# Minibinder variants against holo-[acyl-carrier-protein] synthase

Target, holo-[acyl-carrier-protein] synthase: MTKRIRKLVKRWGDKFLRRVFTPNERKELKTSLYPYESLAGKFAAKEAFLKALGKGLFEIPFLEIEVLREEKGKPFISLYGKAKQMVQEINIKNIHLSISHDGGIAVAFVILEVSDEACYPRRNERT

Starting binder: RDFDLEIELPEPGRTRAGAAVLLSDGSSVAVSFELKSRPKRVRLRVRVESPDDFEFEFEPLPR

A model of the two together, with the target as the first chain:
Amino acid sequence: MTKRIRKLVKRWGDKFLRRVFTPNERKELKTSLYPYESLAGKFAAKEAFLKALGKGLFEIPFLEIEVLREEKGKPFISLYGKAKQMVQEINIKNIHLSISHDGGIAVAFVILEVSDEACYPRRNERT
Amino acid sequence: RDFDLEIELPEPGRTRAGAAVLLSDGSSVAVSFELKSRPKRVRLRVRVESPDDFEFEFEPLPR
Repeated sequence: MTKRIRKLVKRWGDKFLRRVFTPNERKELKTSLYPYESLAGKFAAKEAFLKALGKGLFEIPFLEIEVLREEKGKPFISLYGKAKQMVQEINIKNIHLSISHDGGIAVAFVILEVSDEACYPRRNERT
Repeated sequence: RDFDLEIELPEPGRTRAGAAVLLSDGSSVAVSFELKSRPKRVRLRVRVESPDDFEFEFEPLPR
């Protein structure tokens, strides 16, 4: 079950993991019963977030999209840098995340709530 | 293999949705959805038959 994810992590190497996952994410993995499944879930969550935002896989640094769990195990996303700026620019008020893994597969589901009122209306342009 | 994920929204409103599947060989598929309705709960079903055969089903649910 977890062997396939473990092989993926080994193939990615330590330097790649440090470029994708924040120190807090890596620290959280050290305390996980299923660290490789958790890591795959975080990666899928970052991809799902970018897709919901309408961005390509590497348009935003993955280190700016942090996926952690609350005390009760609920996953959540924290944003930094460009990722945070983009969310503000399109008036996202809330980010919802769900993650599941089974059989060497990780699935993530992200919903972005959009505010009806923008700080800067998108129709600032004049003809 | 079948996955069921749900997200509950605290209030109806405009949303953007995305989903991604990561396989053990490192390959991934990501999709986006636009929700025309304003549901309080949304379910994602994912069926994975093979690395090249994915099915995503995006379903608004009543509470």

All structures and binding changes here are computed predictions, not measurements.

## 1. R16I

Binder R16 hydrogen-bonds to the backbones of target L53 and L112. In simulations, the R16I variant binds far less favorably than the starting design. Isoleucine keeps the L112 backbone pairing and touches target A52 and V114, which apparently cannot make up for the lost L53 bond.

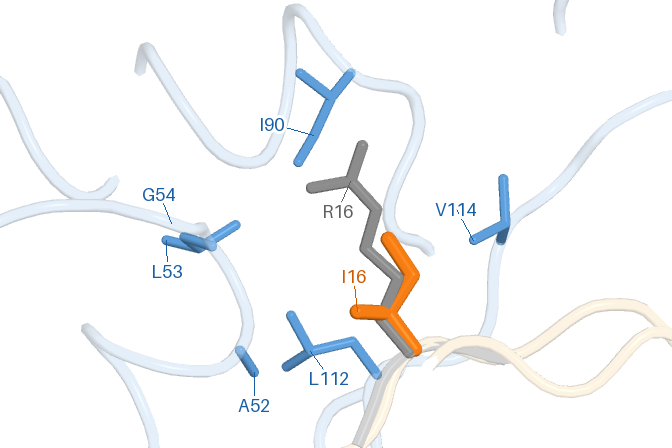
R16I with target A52, L53, L112 and V114, showing the old side chain in gray, the new in orange and target residues in blue. In every panel, a dashed line is a polar contact in that particular model; the text goes by what most predictions agree on, which may be fewer bonds.

## 2. L9R+A17Q+A30S

Binder L9 rests against target H96 and E113, A17 grazes I111, and A30 meets K51. Per the model, these edits probably impair recognition. R9 forms a salt bridge with target E113 and Q17 reaches I111, but binder P10 loses E113. No single edit can be blamed.

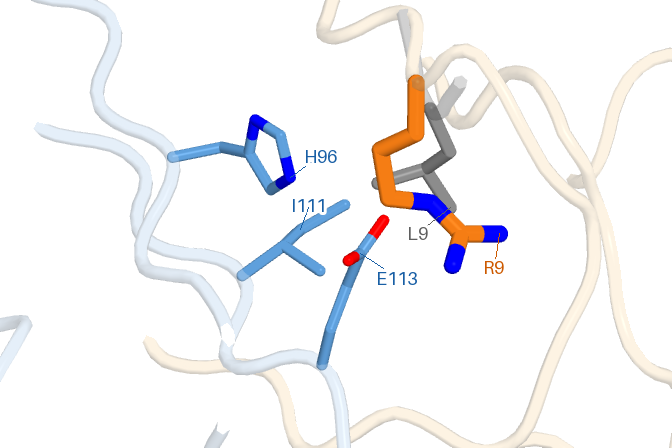
L9R beside target H96, I111 and E113.

## 3. R14K+S24P+V42I

Binder R14 pairs with the backbone of target V114, S24 contacts R4 and G104, and V42 lies against F109 and I111. The edits yield a binder predicted to grip more firmly, and it becomes the current lead.

K14 and I42 keep the same partners, while loop residue P24 touches target G104 and I105 and makes backbone hydrogen bonds to R6 and Y36. A stiffer loop or fuller hydrophobic packing could explain the gain.

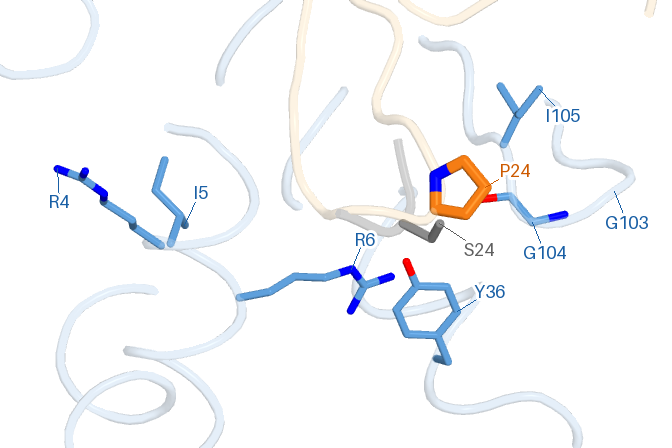
S24P among target R4, R6, Y36, G104 and I105.

## 4. I7N

Binder I7, in strand 1, spans target H96 to S98 and F109 to I111. The computed consequence of I7N for complex formation is a large loss. Asparagine hydrogen-bonds to the F109 backbone but gives up S98 and V110. A polar amide probably suits this largely hydrophobic patch poorly.

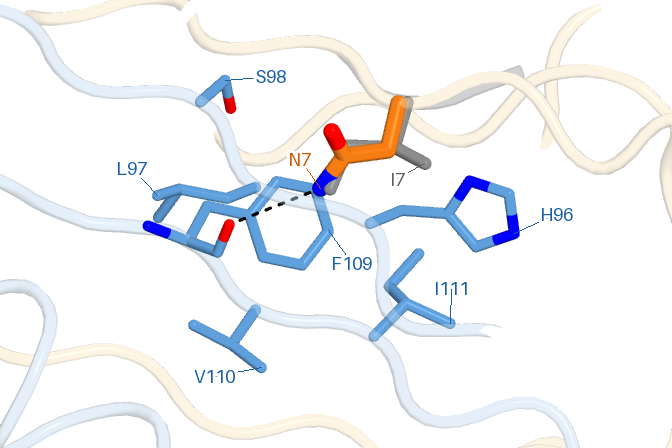
I7N against target H96, S98, F109 and I111.

## 5. I7Y+A19V+P24A

Binder I7 covers that same patch, A19 skims target A48 and A108, and P24 sits on G104 and I105. Carrying these edits, the binder is predicted to bind far worse than the current lead. V19 gains target F109, but Y7 keeps only H96 and I111, and A24 trades its contacts for a bond to target K3. Binder L5 also loses contacts, suggesting that tyrosine's bulk displaces strand 1.

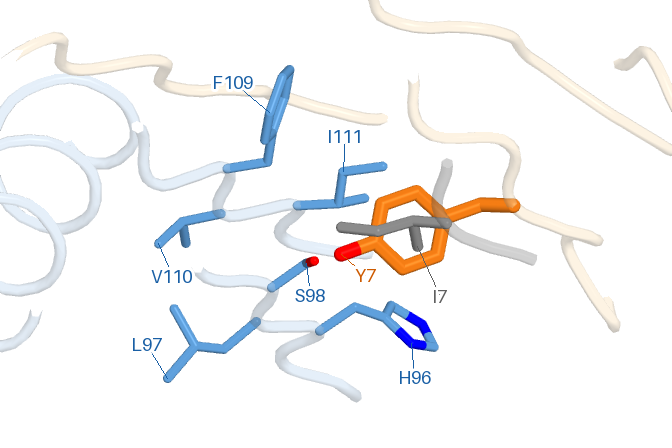
I7Y against target H96, L97, F109 and I111.

## 6. E8R+T15S+I42P

Binder E8 brushes target H96, T15 contacts I111, and I42 covers F109 and I111. The variant shows much poorer predicted binding. R8 stays peripheral, S15 nearly lets go of I111, and P42 loses F109. Both T15S and I42P remove hydrophobic surface, and proline may also distort strand 4.

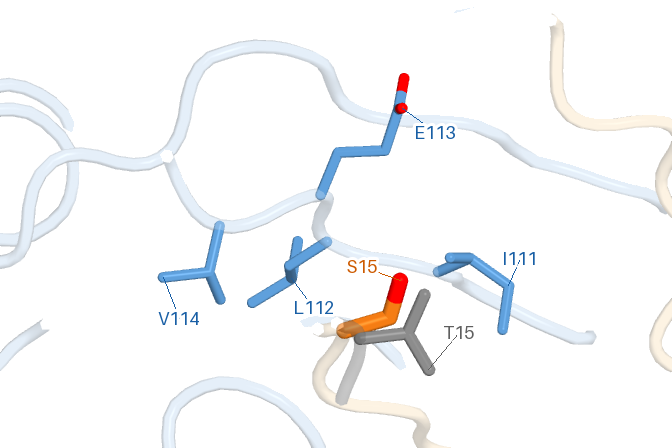
T15S alongside target I111 to V114.

## 7. K14R+D25E+L44Y

Binder K14 pairs with target V114, D25 grazes target K3 and R6, and L44 rests on F109. In simulations, this variant binds far less favorably than the current lead. R14 and E25 change little. Y44 adds target V107, while binder L5 loses F109 and I7 loses L97 and V110, so the larger ring may crowd strand 1.

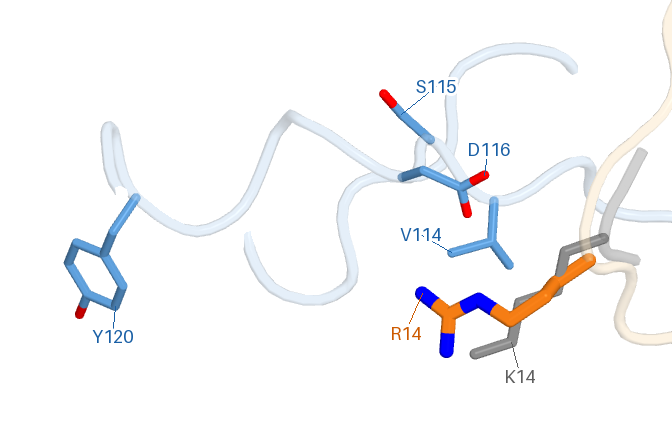
K14R near target V114, S115, D116 and Y120.

## 8. E6P+V46E+F58M

Binder E6 lightly touches target S98 and F109, V46 skims V107, and F58 leans on F109. Per the model, the combination probably impairs recognition severely. The P6 backbone bonds to S98, but neither E46 nor M58 holds a steady target contact. A strand proline, a charge near hydrophobic residues and a lost aromatic ring are all plausible causes.

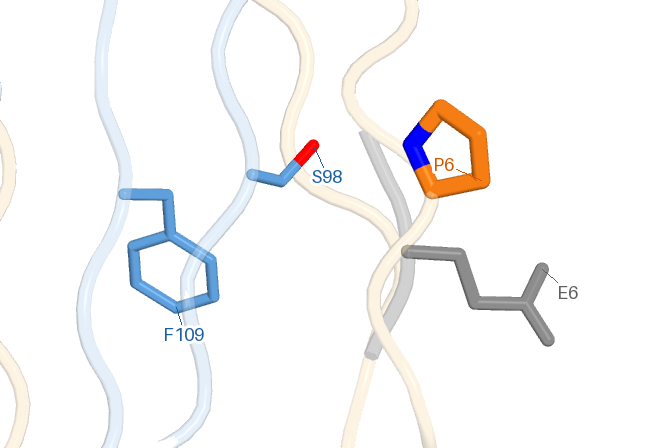
E6P beside target S98 and F109.

## 9. L9R

Binder loop residue L9, which touches target H96 and E113, is now edited alone. L9R yields a binder expected to grip far less firmly than the current lead. Arginine finds no stable partner this time, and binder R1, F3 and L5 each lose a contact. Leucine probably helps seat the adjoining strand.

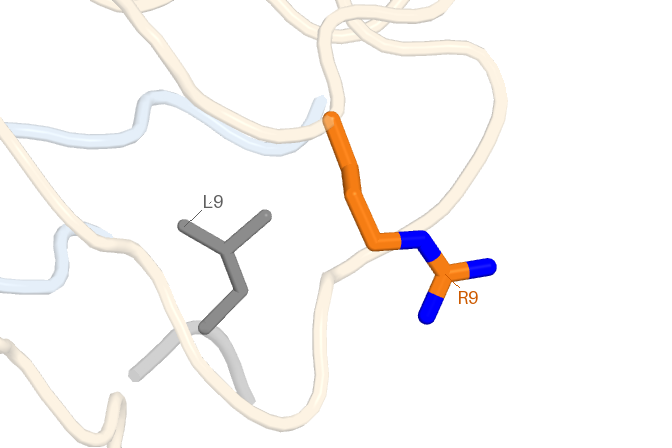
L9R, with the old binder laid onto the new pose.

## 10. S27L

Binder S27, in strand 3, only grazes target T2. The modelled effect of S27L on complex formation is a large loss. Leucine makes no lasting target contact, and small gains and losses appear around strand 1. The contacts do not explain so large a drop.

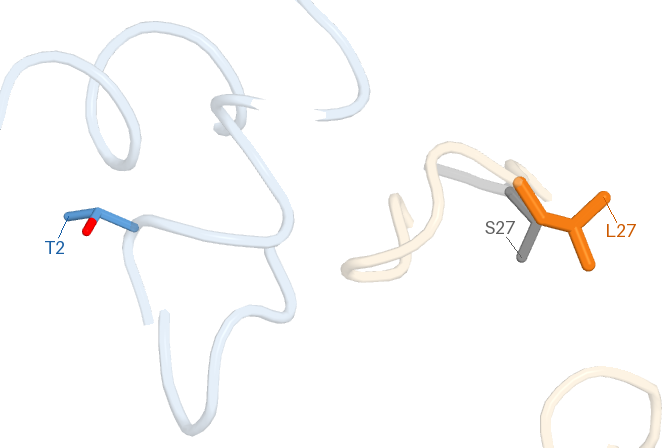
S27L near target T2.

## 11. L5V+P10M+A30P

Binder L5 covers target S98 to S100, V107 and F109, while P10 touches E113 and A30 touches K51. With these edits, the binder is predicted to bind worse than the current lead. M10 reaches target N94 and P30 keeps K51, but V5 retains only S100 and F109. Valine may be too short here, though its effect is not isolated.

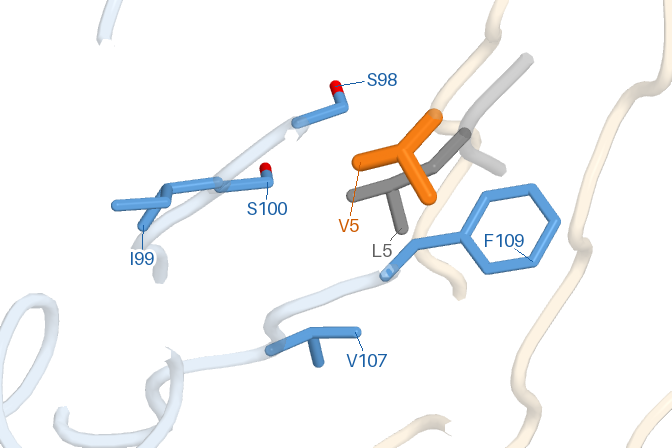
L5V over target S98, I99, S100, V107 and F109.

## 12. P24L

Binder P24 contacts target R6, Y36, G104 and I105. The P24L variant shows essentially unchanged predicted binding, and the current lead keeps proline. Leucine lies against Y36 and G104 and pairs with the G104 backbone, apparently an even exchange.

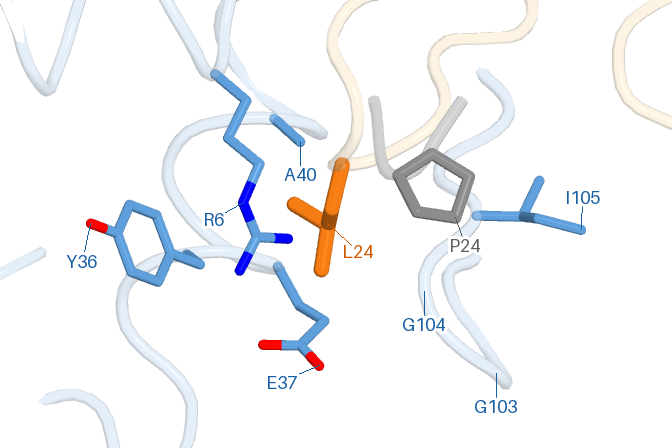
P24L among target R6, Y36, G104 and I105.

## 13. A19H

Binder A19, in strand 2, makes only glancing contact with target A48 and A108. In simulations, A19H binds far less favorably than the current lead. The model cannot place the variant reliably. Histidine may be too bulky where this strand runs along the target.

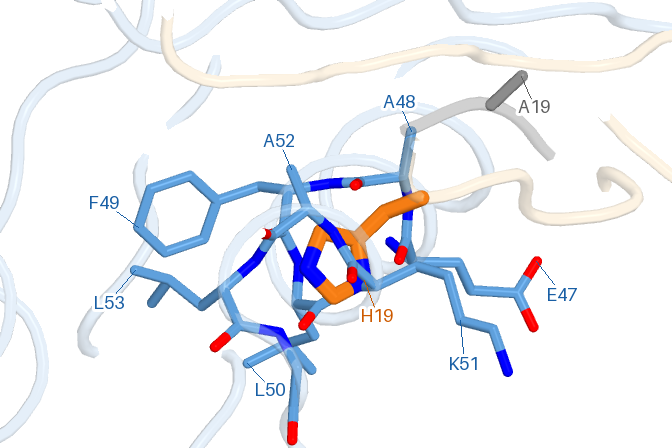
A19H laid onto the earlier design's pose, near target E47 to G54.

## 14. K14T+S27N+L44M

Binder K14 pairs with target V114, S27 brushes target T2, and L44 contacts F109. Per the model, these edits probably impair recognition greatly. No trustworthy complex emerges, so contacts cannot show which edit is responsible.

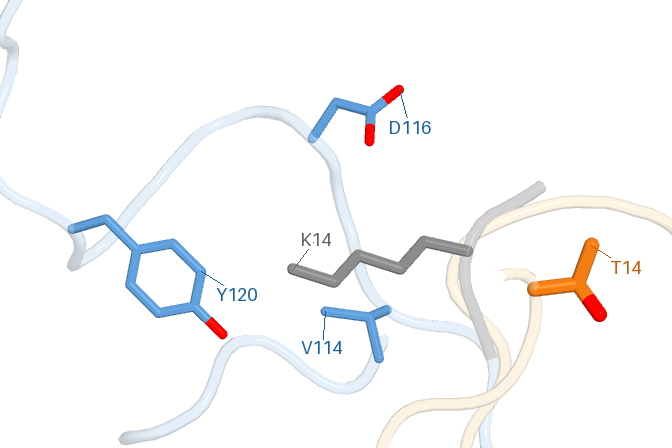
K14T laid onto the earlier design's pose, near target V114, D116 and Y120.

## 15. R16I

In the current lead, binder R16 bonds to the backbones of target L53 and L112 and also touches V114. R16I yields a binder predicted to grip more firmly, and the edit is carried forward.

The pose shifts, placing I16 against hydrophobic target I111. Strand 2 now sits two residues along from its starting alignment: binder A20 pairs with target V110 rather than A108, and L22 with A108 rather than A106. The same edit fares badly in variant 1, so its benefit appears to depend on one or more of R14K, S24P and V42I permitting this arrangement.

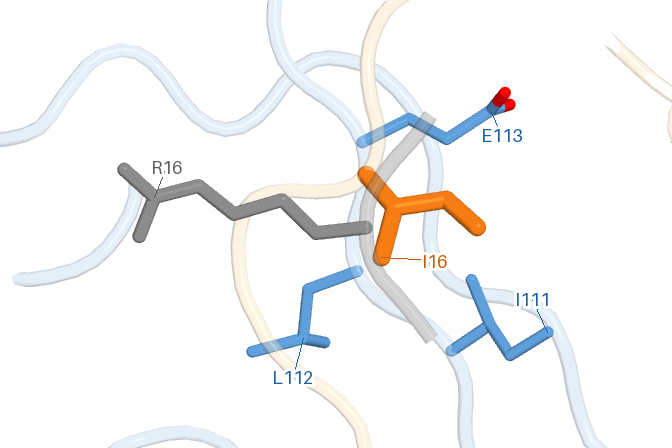
R16I beside target I111, L112 and E113, with the old binder laid onto the new pose.

## 16. K14R

Binder K14 now lies against target K93, E113 and S115. K14R makes no appreciable difference to computed complex formation, so lysine stays. Arginine keeps K93 and E113 and hydrogen-bonds to target N94, while binder E11 loses its own N94 bond. The changes plausibly cancel.

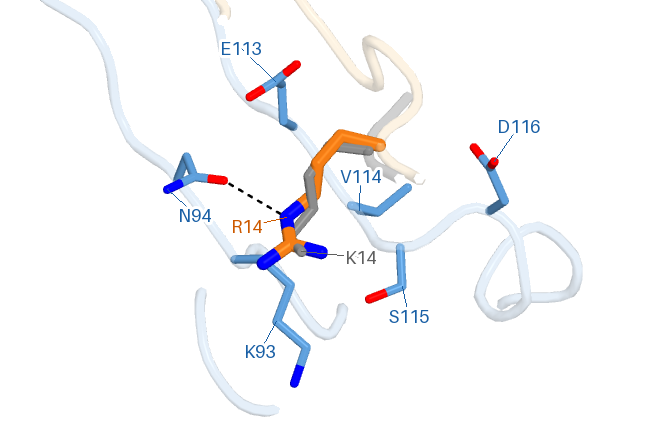
K14R among target K93, N94, E113 and S115.

## 17. E6D+E8K+I16L

Binder E6 and E8 skim target S98 and H96 respectively, and I16 rests on I111. Carrying these edits, the binder is expected to bind far worse than the current lead. D6 and K8 remain marginal, but the pose shifts and L16 pairs with target L112, as R16 originally does. Isoleucine's branching near the backbone may favor the lead's alignment, though the other edits could contribute.

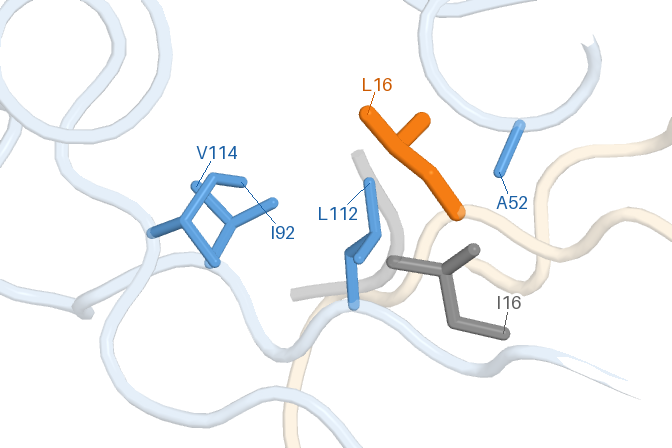
I16L near target A52, I92, L112 and V114, with the old binder laid onto the new pose.

## 18. A20L+G26V+V48E

Binder A20 tucks against target K51 and A52 and pairs with V110. Binder G26 grazes target M1, R4 and E47, and binder V48 grazes I105. The variant shows much poorer predicted binding, with no dependable pose. Crowding at position 20, lost glycine flexibility or the new charge could each be responsible.

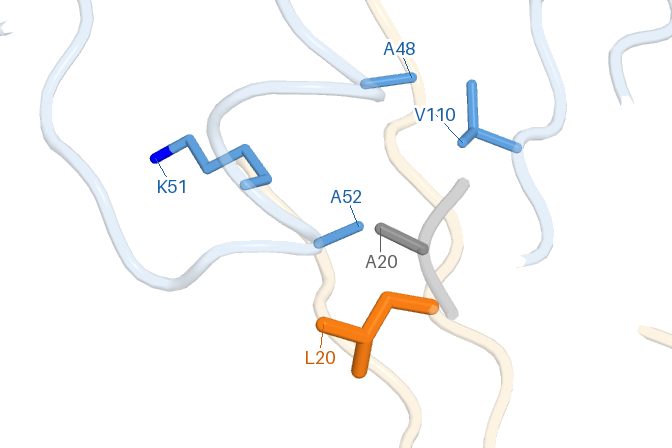
A20L beside target A48, K51, A52 and V110.

## Final design

The best design by prediction is variant 15, which carries R14K+R16I+S24P+V42I relative to the start.

Final binder: RDFDLEIELPEPGKTIAGAAVLLPDGSSVAVSFELKSRPKRIRLRVRVESPDDFEFEFEPLPR

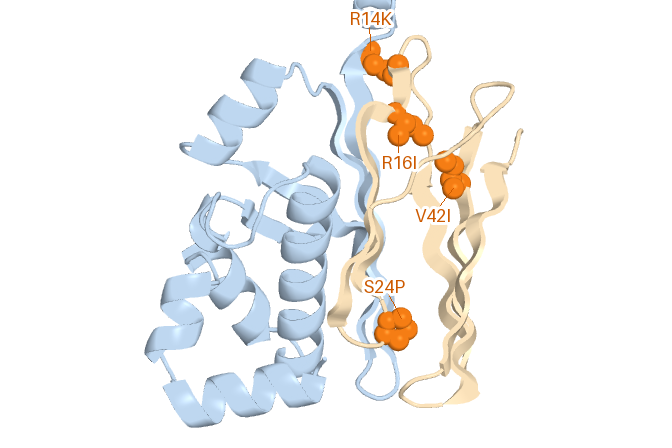
The final complex, with the target in pale blue, the binder in pale orange and side chains that differ from the start as orange spheres.

## What the target wants

The predictions favor a binder that pairs its second strand with the target's backbone from A108 to V114 and covers target V107, F109 and I111 with hydrophobic side chains. Binder F3, L5, I7 and L9 carry much of that packing, supported by I42, L44 and F58. Isoleucine at 16 is favored only in the shifted alignment, seen alongside K14, P24 and I42. Binder positions 19 and 20 appear best kept small, while 14 accepts lysine or arginine and 24 accepts proline or leucine in the backgrounds tested.

Single edits argue against asparagine at binder position 7, arginine at 9, histidine at 19 and leucine at 27. Less directly, combined edits argue against new prolines in strands, tyrosine at 7 or 44, and a shorter side chain at 5.